The target was a protein containing the substrate-binding domain of an ABC-type glycine betaine transport system.

Target sequence: MDNSRRSFLRSAAAIGVASTAGCTSLVGSGGGGAGSITIGSKRFAEQEILAHMSIIALEENTDLEVVDETGLGGTSQNVNALKNGEIDSYWTYTGTLWHQILGESEVIADPETIYDRAEAAAEEKWGLTLTEPSKADATWTIIARPDWANDTGIETISDFAGYINEGNTDFTFVSYTEYAEREDGLPALISDYDIEQSMWDEVSLKKVGYGGLNYQILNDDQAVATSGWQTQPQIFRYDLQILEDDRDHFSAYDIVPIIHQDFIEEHPEVEETLDAVAPTVTTEKMQKMNLDASIEDKEPSSVAREHLKSEGLI

Starting 66-residue minibinder: MEKTFEEYLEEMKQIKEDLEIGELQPPHFSPKSEAFLNKRAEEIMEYVFDNFSEEEFIEVARAFFE

The target's site combined the aromatic residues Phe44, Tyr93, Trp140, Tyr210, Trp229 and Tyr253 with a charged patch of Glu178, Glu181, Arg182 and Asp184. The binder met it with two helices and their connecting loop. All structures and binding effects described here were computed, and none was measured. Each candidate carried binder mutations and was compared with the template, the best design up to that point.

L24N+S30T was predicted to strengthen binding. In the first helix, Leu24 had rested against target Arg43 and Gly73; Asn24 kept the Arg43 contact and hydrogen-bonded to the target's Gly74 backbone. In the loop, Thr30 grazed target His99, whereas serine had made no lasting contact. An amide plausibly suited the target's backbone there, although neither mutation was tested alone. This candidate became the template.

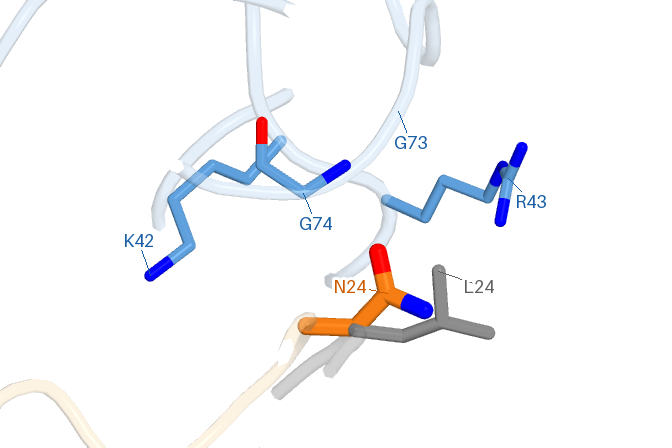
L24N near target Arg43, Gly73 and Gly74, with the old side chain gray, the new one orange and target residues blue. Each close-up shows one of several predicted models, with close polar atoms joined by dashes; the discussion ignores those that don't recur across predictions.

I21Q+F36D ranked far worse. Ile21 had lain against target Tyr210, and Phe36, in the second helix, had covered target Glu178, Glu181 and Arg182. No reliable binding arrangement emerged. Both mutations removed hydrophobic surface, and aspartate may also have been repelled by the glutamates.

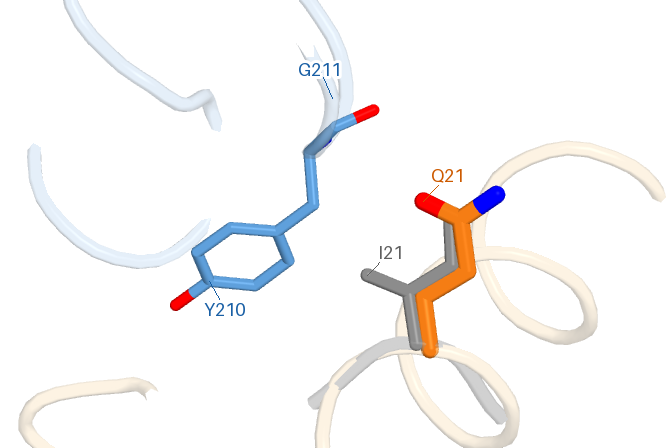
I21Q overlaid on the template's pose, beside target Tyr210 and Gly211.

Predicted affinity was far lower for K32P+F36E, whose placement was also uncertain. Proline removed the salt bridge from Lys32 to target Asp184 and could have distorted the second helix. Glu36 again put negative charge where the phenyl ring had faced acidic target residues. Either change could have accounted for the loss.

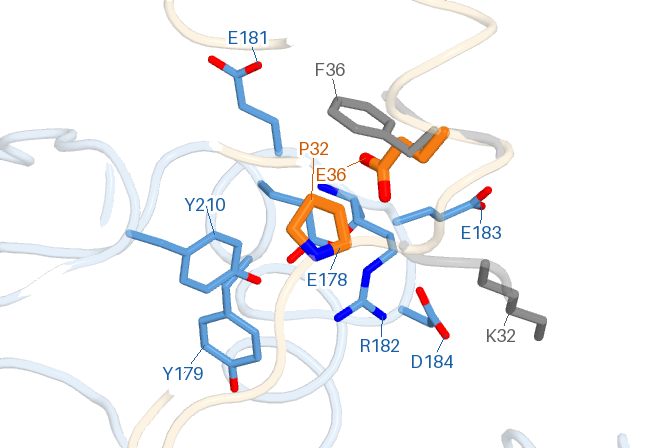
K32P+F36E overlaid on the template's pose, near target Glu178, Glu181, Arg182 and Asp184.

H28F+S33K underperformed by a wide margin in silico and could not be placed with confidence. The loop's His28 had hydrogen-bonded to the backbone of target Ala138 while nestling against Thr139, Trp140 and Tyr253. Ser33 had hydrogen-bonded to target Glu178 and Arg182. Phenylalanine could not reproduce the histidine's bond, and lysine may have been poorly accommodated beside the target's arginine.

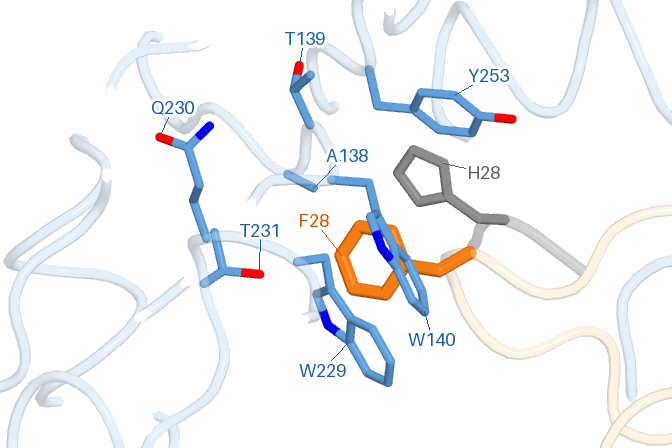
H28F overlaid on the template's pose, among target Ala138, Trp140, Trp229 and Tyr253.

F29A+L37N was expected to hurt binding. Phe29 in the loop had leaned on target Tyr210, whereas alanine only brushed target Gln100. Asn37 replaced leucine's packing against target Glu178 with a hydrogen bond, and the bond to target Arg182 passed from Ser33 to Thr30. The new polar contacts apparently did not compensate for the lost packing.

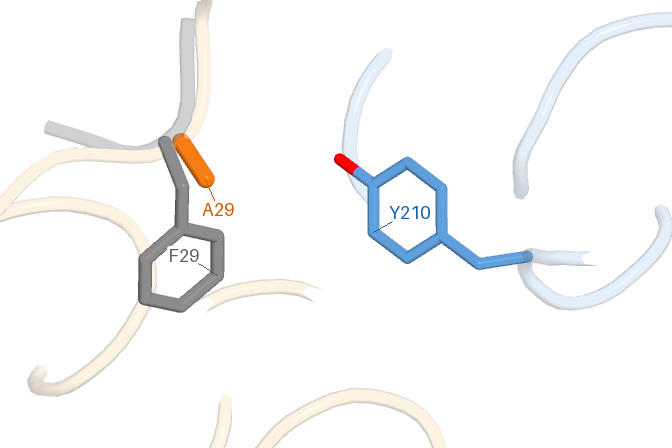
F29A beside target Tyr210.

E23G+S33A left predicted affinity essentially unchanged. Glu23, in the first helix, had hydrogen-bonded to target Thr75 and Ser76; glycine retained only the Thr75 bonding, through its backbone. Ala33 gave up serine's hydrogen bonds but rested against target Arg182. Meanwhile, Asn24 bonded to the target's Arg43 backbone and Lys32 packed against target Asp184. Neither original side chain appeared essential.

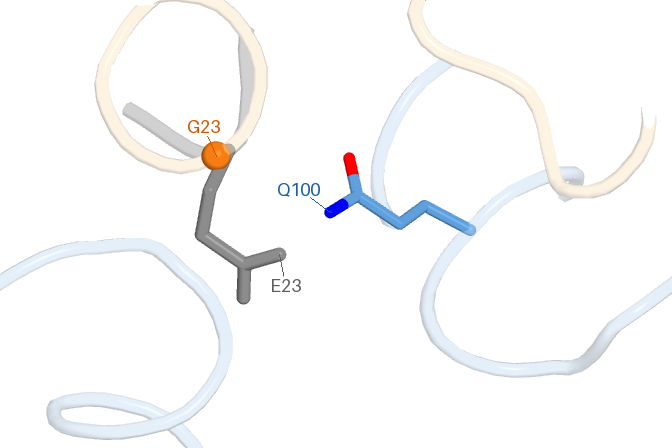
E23G with target Gln100, the template overlaid on the candidate's pose.

S33M+F36H ranked about level with the template. Met33 traded serine's hydrogen bonds for packing against target Glu178 and Tyr210. His36 still covered target Glu178 and Glu181 but lost Arg182. Binder Gln25, Pro26 and Phe29 gained contacts with target Thr75, Phe44 and Trp229, respectively. Added packing may have offset the losses, and a different ring seemed acceptable at position 36.

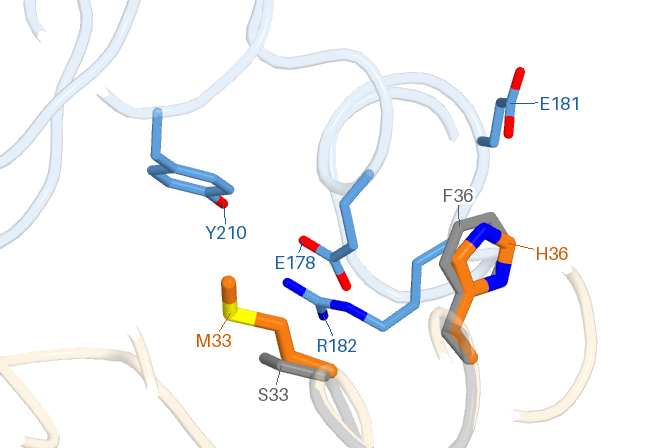
S33M+F36H near target Glu178, Glu181, Arg182 and Tyr210, the template overlaid on the candidate's pose.

P26G+H28P was predicted to weaken binding. Pro26 had sat against target Tyr210 and Trp229, but glycine scarcely reached the tryptophan. Pro28 kept contact with target Trp140 and Tyr253 while losing Thr139 and the Ala138 hydrogen bond. The smaller loop residues probably filled this aromatic region less well.

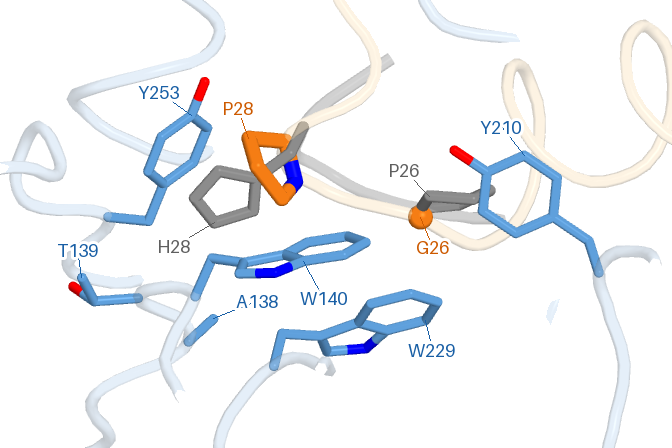
P26G+H28P among target Ala138, Trp140, Tyr210, Trp229 and Tyr253.

D18G+E23R performed much like the template in silico. Asp18, in the first helix, had packed against target Tyr210 and hydrogen-bonded to its backbone; glycine made only a glancing contact. Arg23 lost glutamate's bonds and found no stable partner. The binder shifted, and Leu37 left target Glu178. The contacts did not explain why these losses were tolerated.

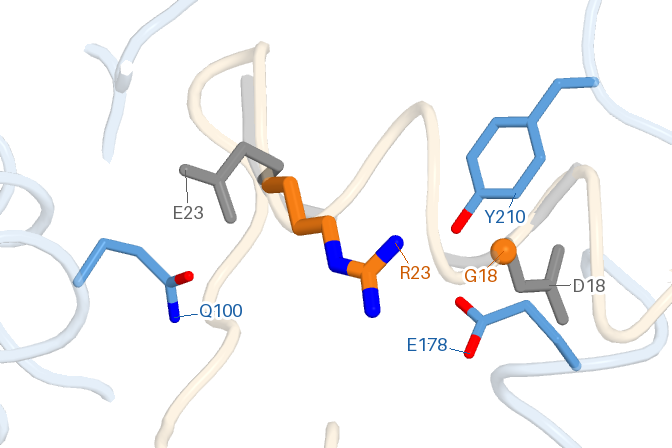
D18G+E23R with target Gln100, Glu178 and Tyr210, the template overlaid on the candidate's pose.

P31V+L37F was expected neither to help nor to hurt. In the second helix, Val31 loosened the contact proline had made with target Gln100. Phe37 kept leucine's contact with target Glu178 and also reached Tyr210. A small gain and a small loss may have cancelled.

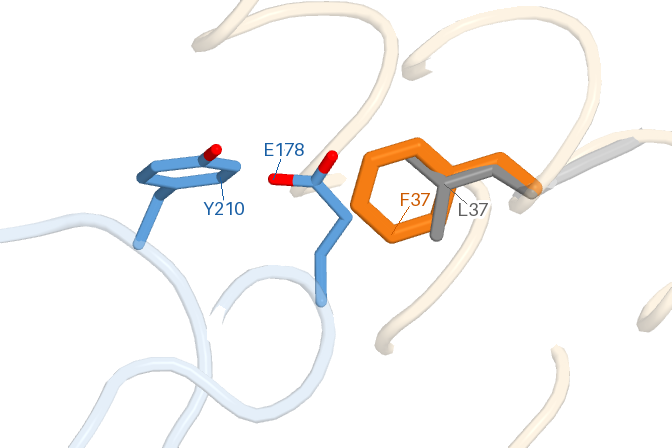
L37F beside target Glu178 and Tyr210, the template overlaid on the candidate's pose.

E23Y+F29M ranked worse. Tyr23 exchanged glutamate's hydrogen bonds for packing against target Thr20, and Met29 left target Tyr210, only skimming Gln100. Pro31 lost target Gln100, while Lys32 and Asn38 gained packing against target Asp184 and Val17. Since other replacements of Glu23 had been tolerated, losing the Phe29 ring was the likelier cause.

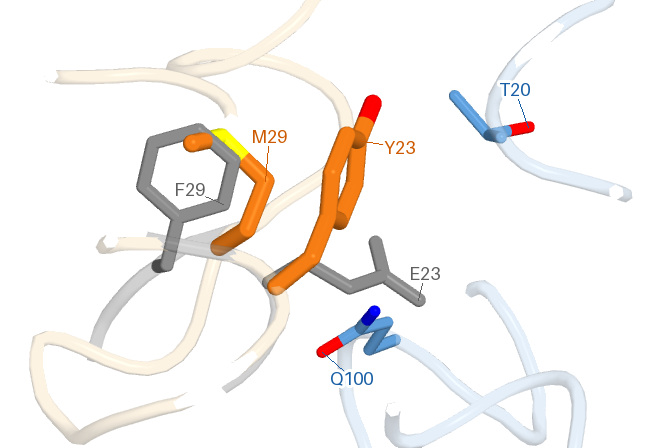
E23Y+F29M with target Thr20 and Gln100, the template overlaid on the candidate's pose.

Predicted affinity was far higher for E23R+P26M. Arg23 gave up the bonds to target Thr75 and Ser76 and only grazed Gly74. Met26 contacted the same target residues as proline, Tyr210 and Trp229, so the contacts alone did not explain the gain. Its flexible, sulfur-containing side chain may have fitted those rings more closely. E23R had brought no gain alongside D18G, which pointed toward Met26 without isolating it. This candidate became the template.

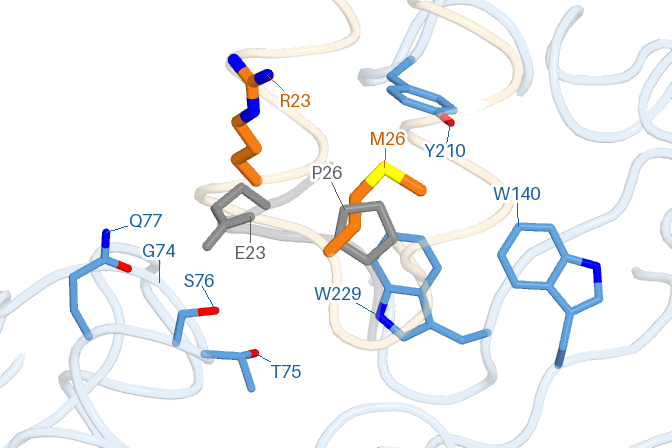
E23R+P26M near target Gly74, Thr75, Ser76, Tyr210 and Trp229.

D18R+Q25L was predicted to weaken binding severely, leaving no dependable model of the complex. Asp18 had fitted against target Gly209 and Tyr210, bonding to the latter's backbone, and Gln25, also in the first helix, had rested on target Phe44. Because glycine had been tolerated at position 18, arginine's bulk or charge was a more plausible problem than the lost bond. Leu25 may also have contributed.

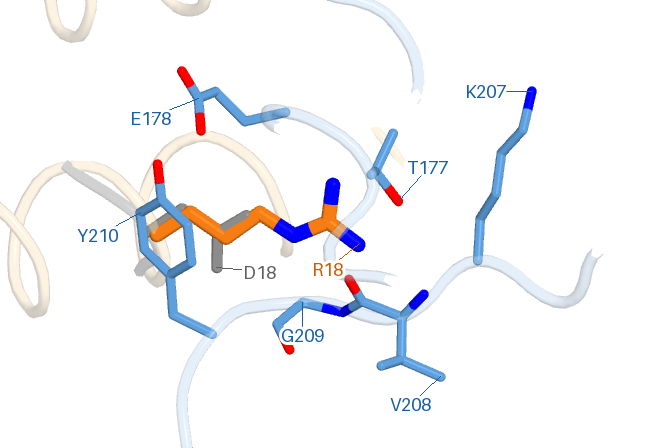
D18R overlaid on the template's pose, near target Lys207, Gly209 and Tyr210.

Q25M+H28L underperformed in silico. Met25 preserved the contact with target Phe44. Leu28 remained against target Trp140, Trp229 and Tyr253 but lost Thr139 and the hydrogen bond to Ala138. As with the other histidine replacements, this suggested that nonpolar packing alone was insufficient there.

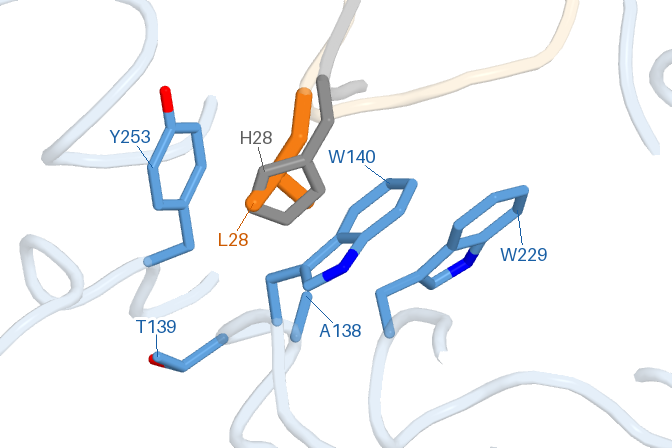
H28L among target Ala138, Thr139, Trp140, Trp229 and Tyr253.

R23E+F36Y made no appreciable difference to predicted affinity. The restored Glu23 only brushed target Lys42, Gly74 and Gln77. Tyr36 kept phenylalanine's packing and added a hydrogen bond to target Glu181, while Met26 also reached target Trp140. The result suggested that arginine was dispensable at position 23 and that the ring at 36 mattered more than an added hydroxyl.

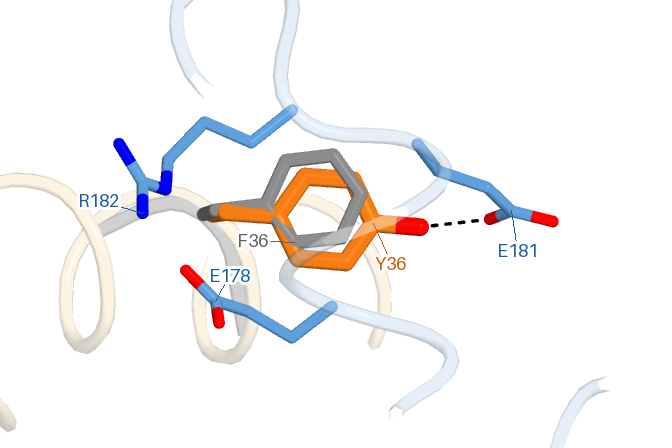
F36Y beside target Glu178, Glu181 and Arg182, the template overlaid on the candidate's pose.

D18E+F29V ranked far worse, and its position on the target remained uncertain. Glutamate kept the charge of Asp18 but may have been too long for the space beside target Gly209 and Tyr210. Valine removed the Phe29 ring that had met the same tyrosine. Their contributions could not be separated.

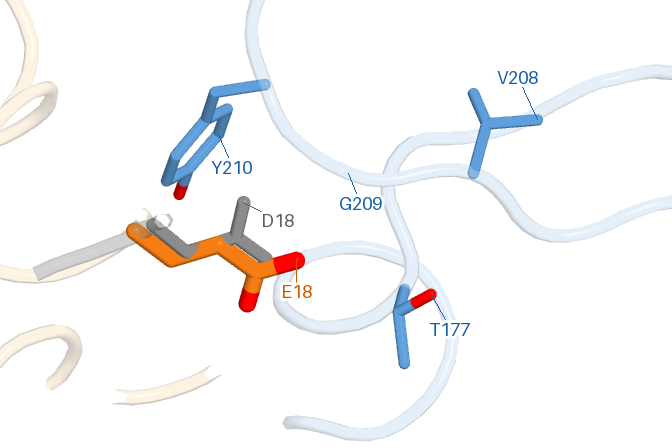
D18E overlaid on the template's pose, near target Val208, Gly209 and Tyr210.

The best design overall carried E23R+L24N+P26M+S30T. It ranked far better than the starting binder, and its interface was predicted with confidence.

Final sequence: MEKTFEEYLEEMKQIKEDLEIGRNQMPHFTPKSEAFLNKRAEEIMEYVFDNFSEEEFIEVARAFFE

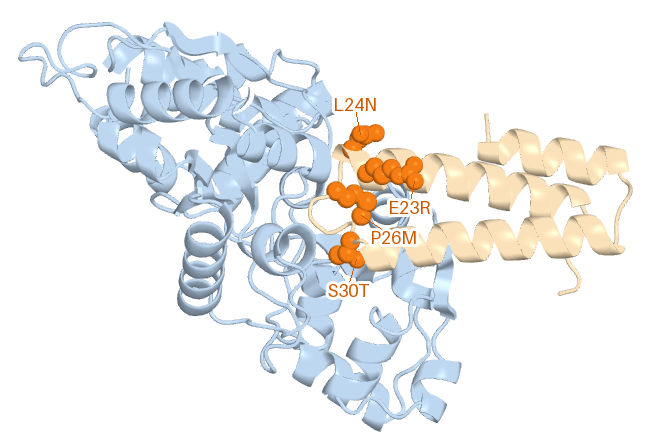
The final complex, with the target pale blue, the binder pale orange and the side chains that differ from the start as orange spheres.

The predictions favored a binder loop that filled the target's aromatic region: methionine at 26 against Tyr210 and Trp229, histidine at 28 bonding to the Ala138 backbone, and phenylalanine at 29 against Tyr210. Binder Pro27, never varied, contacted target Tyr93, Thr96 and Trp229. In the first helix, they favored a short residue at 18, retention of Ile21 and Gln25, and possibly asparagine at 24, while position 23 appeared permissive. In the second, they favored Lys32 opposite target Asp184, an uncharged residue at 33, an aromatic ring at 36 and a hydrophobic residue at 37 beside target Glu178. Although paired mutations left individual effects uncertain, the predictions argued against long side chains at 18, glycine at 26, replacing His28 or Phe29, proline at 32 and acidic residues at 36.